The target is a DUF91 domain-containing protein from a Thermoprotei archaeon: MYHGLKGSKVEVDVIIREGEVVAIEAESYAEEEDVDALALKTRYLERILGKRVAKAYIVAVNISKEALKRAKELGIEAISGNTVG

The starting nanobody, numbered sequentially along its chain: EVQLVESGGGLVQPGGSLRLSCAASGFPTNNYGAAWFRQAPGKEREFVAESYGGDGAIYGASVVGRFTMSRDDSKNTVYLQMNSLRAEDTAVYYCAAETVARSGEFVDYWGQGTLVTVSS

Modelled complex:
Amino acid sequence: MYHGLKGSKVEVDVIIREGEVVAIEAESYAEEEDVDALALKTRYLERILGKRVAKAYIVAVNISKEALKRAKELGIEAISGNTVG
Amino acid sequence: EVQLVESGGGLVQPGGSLRLSCAASGFPTNNYGAAWFRQAPGKEREFVAESYGGDGAIYGASVVGRFTMSRDDSKNTVYLQMNSLRAEDTAVYYCAAETVARSGEFVDYWGQGTLVTVSS
Repeated sequence: MYHGLKGSKVEVDVIIREGEVVAIEAESYAEEEDVDALALKTRYLERILGKRVAKAYIVAVNISKEALKRAKELGIEAISGNTVG
Repeated sequence: EVQLVESGGGLVQPGGSLRLSCAASGFPTNNYGAAWFRQAPGKEREFVAESYGGDGAIYGASVVGRFTMSRDDSKNTVYLQMNSLRAEDTAVYYCAAETVARSGEFVDYWGQGTLVTVSS
């Protein structure tokens, strides 16, 4: 599991499978702003790694309806125990 | 409107230090990536540093170990601390920011630049 490059403290889980990069963010409660943040973090990771992030996941105990909608808009997969709002 | 305004540039001797500031305004939230780039006369723009929230940054190979990027969200200001300056660091330094628009597209913003001259 990769957490960043030298001199970087990016808090996202990175899995590399068959040459593809997958980013995973875990939250207790995910809101729309958290989904936007993950989108920006994946672009940052692409620049660090020199590779495209093939898929990003936001994993949350609770996720707002707005965050779910935003994840769909941004192509981010949401995995949640509860949808709230 | 979104604006990035750099300040703190000037003349400094080799081995010296300088701190650049980038005042950010007009963003609807503090959810943006921030970066510094520089351009020396006659050269292409060069990546200097980039950070997205928290305590972390990545640096260009030519500046790693000498420059430190930081950010104060309470003041919407991004900083670049430049130590052990060399003549090769002479350039116009630009602040940049990246956001994600409501459309889902990534949008870049740039400041006007601040000149740093490292010279005896």

All structures and binding changes here are computed predictions, not laboratory measurements.

What does Y52W+G56N do to the starting design, our first template? In CDR2, Y52 rests against the target's A37, L40, K41 and Y44, while G56 grazes G7, S8, K9 and Y44. The variant ranks worse, with no reliable binding pose. Both edits add bulk near the target's Y44, so crowding is plausible, but either could be responsible.

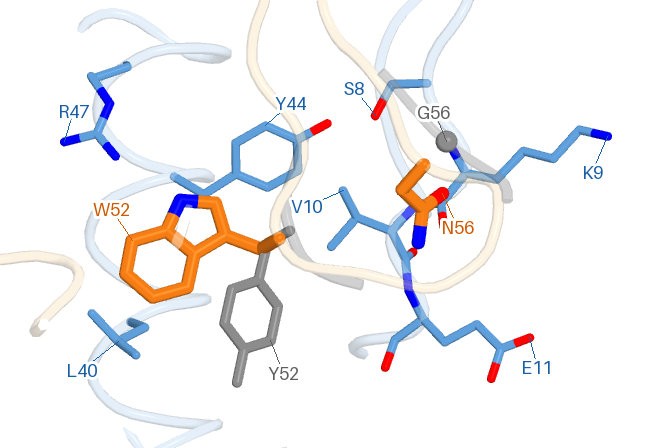
Y52W+G56N superimposed on the template's pose near target residues K9, L40 and Y44, with old side chains gray, new ones orange and the target blue. In every panel, a dashed line is a polar contact in that particular model; the discussion ignores those that don't recur across predictions.

How does N30T+G104V fare? N30 in CDR1 brushes the target's E33, and G104 in CDR3 brushes R70 and L74. The pair underperforms in silico, and the model cannot place it confidently. Valine may restrict a loop shape that glycine allows, though such faint contacts settle little.

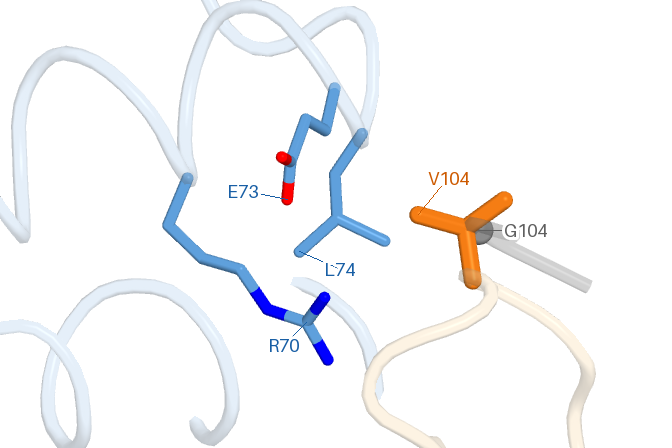
G104V beside the target's R70, E73 and L74.

What follows from P28T+A101G? P28 in CDR1 has no stable contact, and A101 in CDR3 hydrogen-bonds through its backbone to the target's R70. The ranking is about level, so the template stays. T28 makes no lasting contact either, and G101 keeps the bond, which needs no side chain.

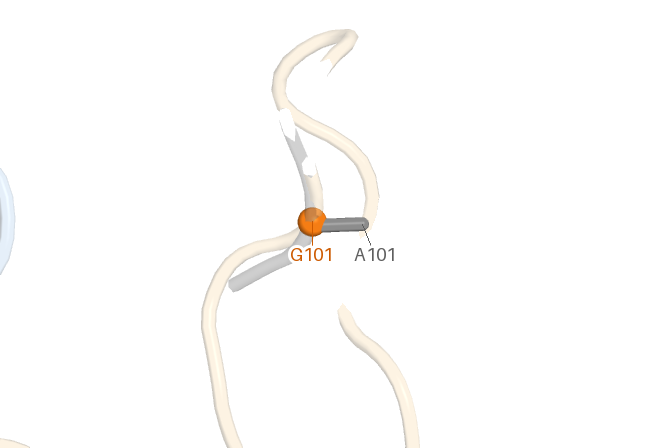
A101G, with no target residue near enough to draw.

What about S51T+E98M? S51 in CDR2 skims the target's Y44, while E98 in CDR3 forms salt bridges with R43 and R47. This step is predicted to impair binding severely, and no convincing pose emerges. Methionine cannot pair with the arginines' positive charges, making E98M the likelier cause, although it is not tested alone.

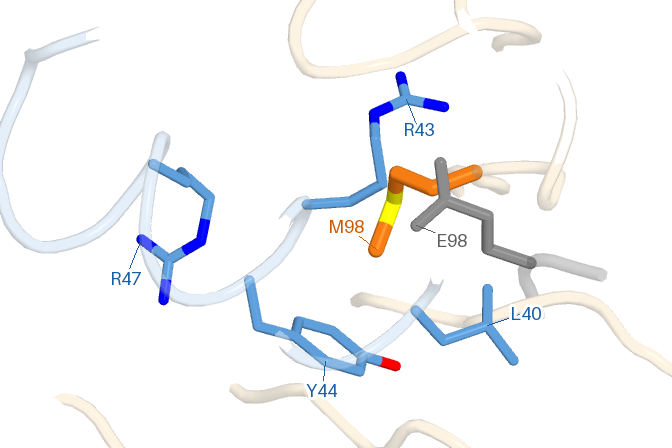
E98M with the target's L40, R43, Y44 and R47.

Where does G56S+R102G lead? G56 lies lightly against the target's G7 to K9 and Y44, and the backbone of R102 in CDR3 hydrogen-bonds to R70. The variant ranks far worse and has no dependable pose. Glycine could still make that bond but may leave CDR3 too mobile; the serine's share is unknown.

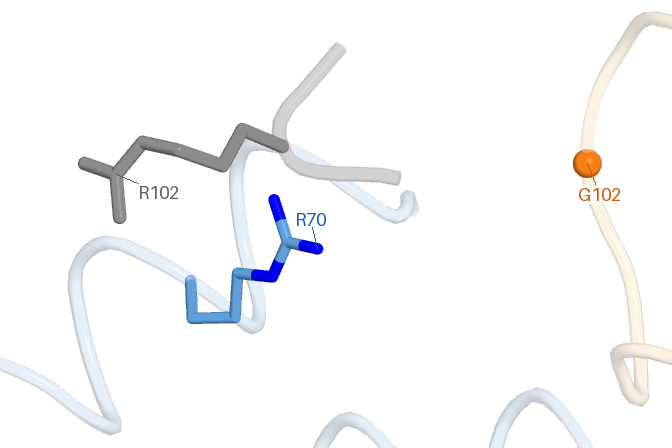
R102G superimposed on the template's pose, beside the target's R70.

What happens with P28T+G33I? Neither CDR1 residue holds a steady contact with the target. The pair is predicted to boost binding and becomes the template. T28 still has no stable partner, but I33 packs against the target's L40 and Y44. The binder's N31 shifts its hydrogen bond from the backbone of the target's E33 to that of D36 and settles against L40. The binder's E98 gains packing on R43, while its E50 loses packing on R47. Isoleucine probably covers a hydrophobic patch that glycine leaves open, though this edit is not isolated.

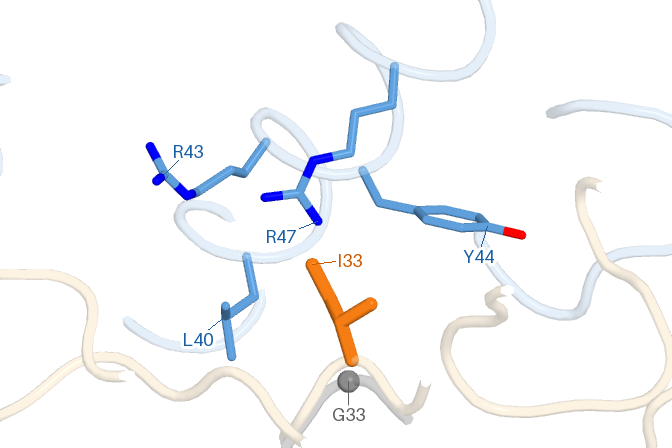
G33I with the target's L40, R43, Y44 and R47.

How does T99A+R102P compare with this template? T99 in CDR3 only grazes the target's L40, while R102 now has a salt bridge to E32 as well as its backbone bond to R70. Predicted binding is essentially unchanged, and neither edit is kept. P102 retains the R70 bond without the salt bridge, while the binder's A101 loses its own R70 bond and N31 lets go of D36 and L40. The arginine's charge seems dispensable, and proline's rigidity may offset the losses.

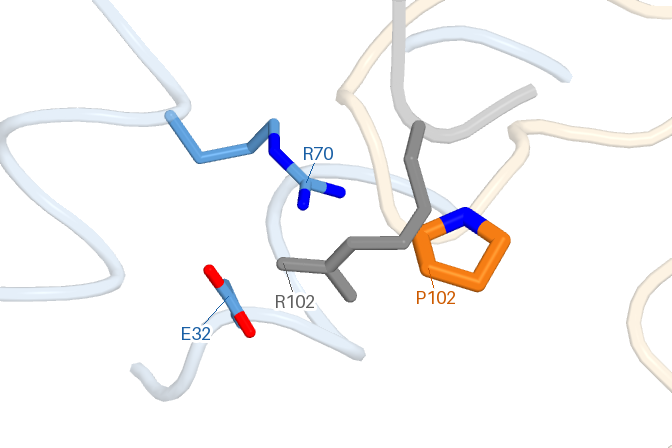
R102P beside the target's E32 and R70.

What is the effect of G56S+I58L? G56 now shares a backbone-to-backbone hydrogen bond with the target's G7, and I58, also in CDR2, leans on Y44 and I48. The variant underperforms badly in silico, with no trustworthy pose. Leucine branches differently and may fit that surface poorly, or serine may unsettle the loop in this setting; the step cannot separate them.

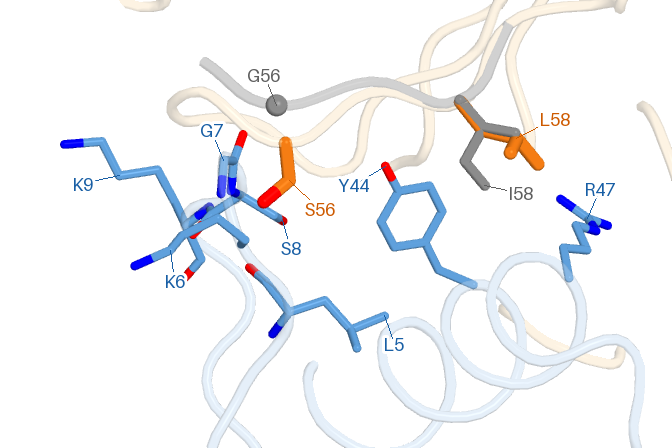
G56S+I58L superimposed on the template's pose, near the target's L5 to K9, Y44 and R47.

What comes of A101S+R102P? Both original residues bond to the target's R70 through their backbones, and R102 also pairs with E32. The variant ranks about the same and is set aside. P102 keeps its backbone bond, whereas S101 merely brushes R70. The binder's T29 gains packing on the target's E33 as N31 releases D36 and L40. Again, this part of CDR3 appears to depend little on the original side chains.

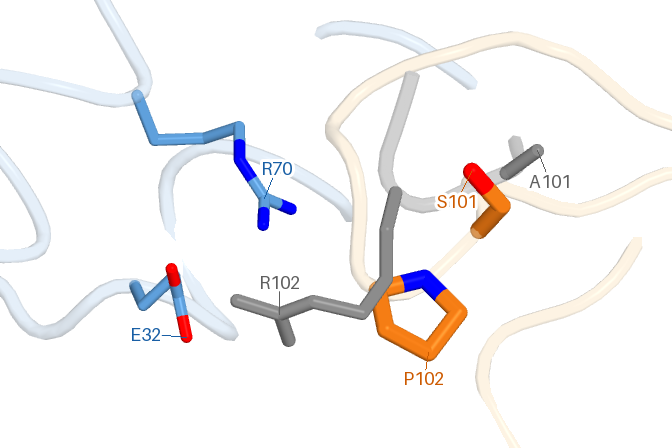
A101S+R102P beside the target's E32 and R70.

How does A57G+A101S perform? A57 in CDR2 is in faint contact with the target's G7 and Y44, and A101 makes its backbone bond to R70. There is no appreciable change in silico, so the template stands. G57 still skims Y44 and S101 keeps the bond, though the binder's N31 loses its bond to D36. Neither alanine's methyl group seems to contribute much here.

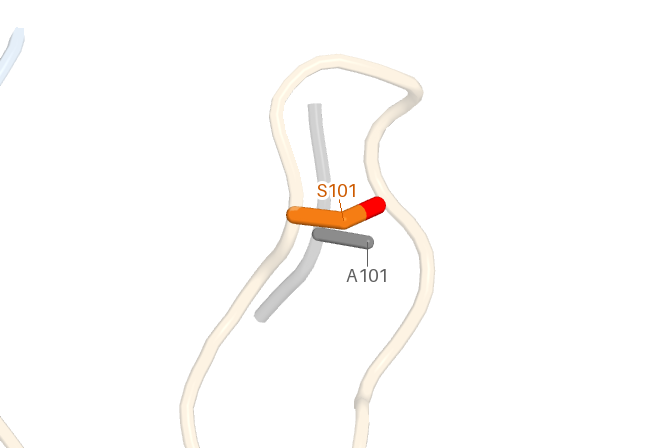
A101S, with no target residue within drawing range.

And what of A57G+T99A? A57 brushes the target's G7 and Y44, and T99 brushes L40. The combination is predicted to diminish binding sharply, leaving no credible pose. Each edit has appeared in a neutral pair, and the contacts do not explain this result. Trimming both loops at once may remove internal support.

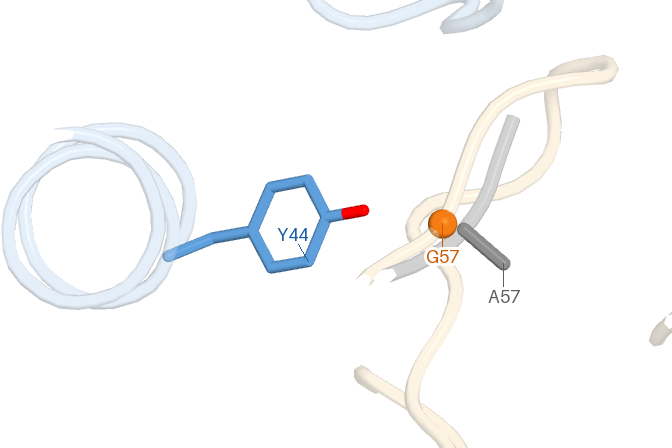
A57G superimposed on the template's pose, beside the target's Y44.

What does T29K+A101S bring? T29 in CDR1 just reaches the target's E33, while A101 has its backbone bond to R70. This variant outperforms the template in silico and replaces it. K29 packs against E33 and forms a salt bridge with it, S101 preserves the R70 bond, and the binder's V100 loses its packing on L40. Since A101S has twice appeared in neutral pairs, a long, positive side chain meeting the glutamate is the likelier source of the gain.

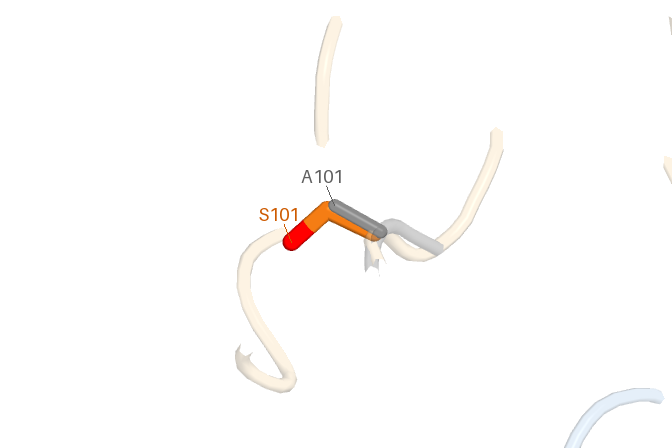
A101S, shown without target residues because none lies close enough.

How does the design respond to Y52H+G54S? Y52 sits against the target's V10, L40, K41 and Y44, and its CDR2 neighbor G54 grazes K9. The variant ranks worse. H52 keeps the helix contacts but misses V10, and S54 has no steady partner. The binder's N31 also loses D36 and L40, and its D55 leaves S8. The smaller, more polar ring may fill this site less well, though serine could also distort the turn.

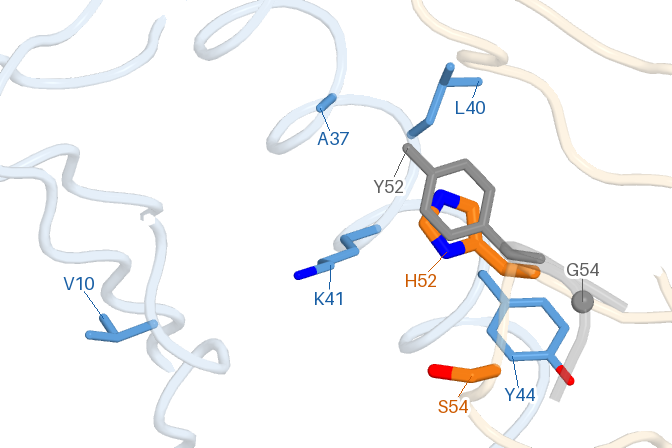
Y52H+G54S with the target's V10, A37, L40, K41 and Y44.

What results from K29T+T99V? K29 packs and pairs with the target's E33, and T99 lightly touches L40. These edits are predicted to impair binding. T29 still rests on E33 but has no salt bridge, and V99 remains marginal. The binder's V100 gains packing on L40 and L74, while N31 loses its D36 bond and D55 its S8 contact. This fits a useful charge pair at position 29, although the valine may contribute to the decline.

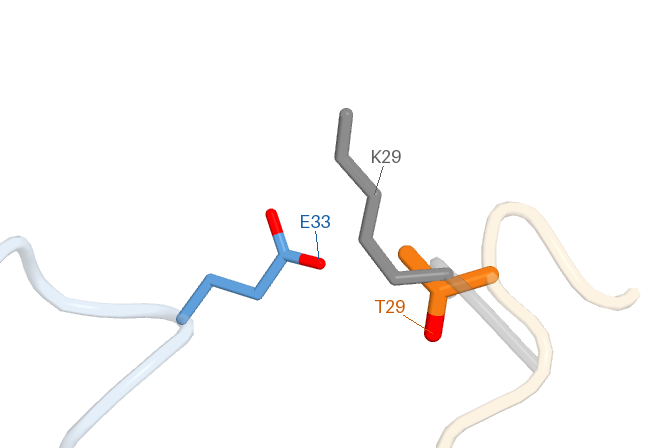
K29T beside the target's E33.

What changes with S51T+G56S? S51 skims the target's Y44, and G56 skims G7, S8 and Y44. The pair is predicted to improve binding and becomes the template. T51 remains peripheral, but S56 packs against Y44 and hydrogen-bonds to it through both side chain and backbone. The binder's A57 adds a backbone bond to Y44, and its Y52 reaches K9. On the other hand, the binder's D55 leaves S8, and framework R71 nears the like-charged K9. A small hydroxyl side chain plausibly suits the tyrosine's polar tip. Yet both edits have appeared in much poorer variants, so the benefit probably depends on their pairing or on the surrounding sequence.

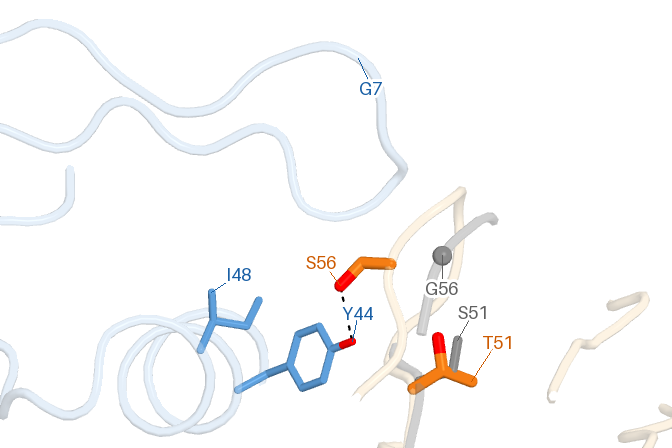
S51T+G56S with the target's G7, Y44 and I48.

Where does G53F+S56G leave the design? G53 in CDR2 brushes the target's K9 and V10, while S56 packs and hydrogen-bonds with Y44. The variant ranks about level and is not adopted. F53 lies against K41 and Y44, but G56 only grazes Y44. The binder's A57 loses its bond there, and Y52 loses K9 and V10. New aromatic packing may roughly compensate for the lost contacts.

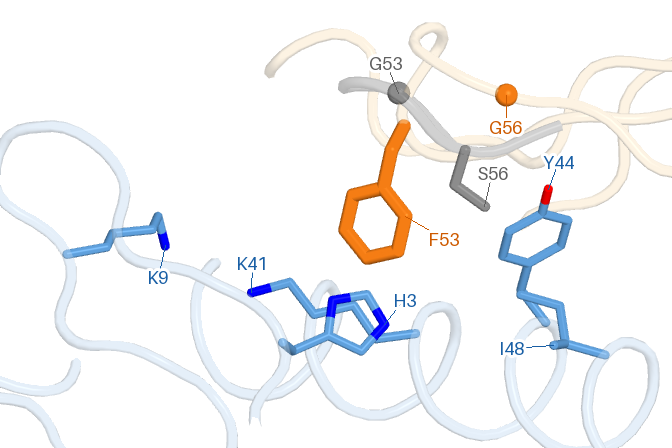
G53F+S56G with the target's H3, K9, K41, Y44 and I48.

The best design carries P28T, T29K, G33I, S51T, G56S and A101S, ranks far better than the start and has a confidently predicted interface: EVQLVESGGGLVQPGGSLRLSCAASGFTKNNYIAAWFRQAPGKEREFVAETYGGDSAIYGASVVGRFTMSRDDSKNTVYLQMNSLRAEDTAVYYCAAETVSRSGEFVDYWGQGTLVTVSS

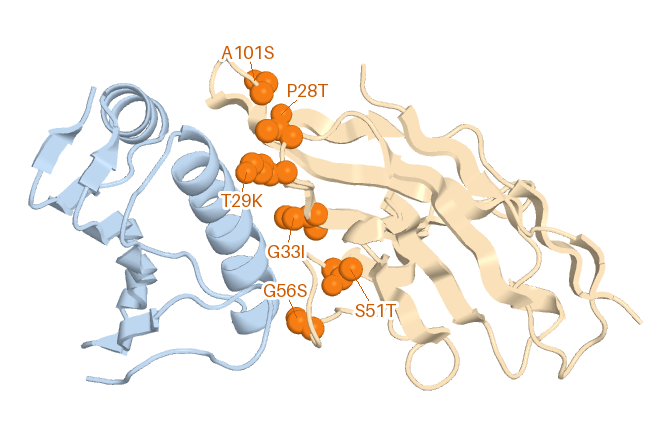
The final complex, with the target pale blue, the binder pale orange and side chains that differ from the start as orange spheres.

Overall, the predictions favor a binder that covers the target's helical face around L40 and Y44. That means a hydrophobic side chain such as isoleucine at binder position 33 and tyrosine at 52, with I58 reaching I48 and F106 lying across A39, L40 and R43. Serine at 56, alongside T51, supplies hydrogen bonds to the target's Y44, and the binder's N31 bonds to the backbone of D36.

Around this center, the predictions favor complementary charge: acidic binder residues at 50 and 98 for the target's R47 and R43, and framework D73 for K9. Lysine is preferred at 29 beside the target's E33, although the final model shows only packing there. Binder positions 101 and 102 hold the target's R70 through their backbones and tolerate some side-chain variety.

The changes to avoid, all judged in pairs, include removing the charge at 98 or 29, tryptophan or histidine at 52, leucine at 58, glycine at 102, valine at 104, and A57G together with T99A. Even a lightly touching position should be judged in the sequence that will carry it.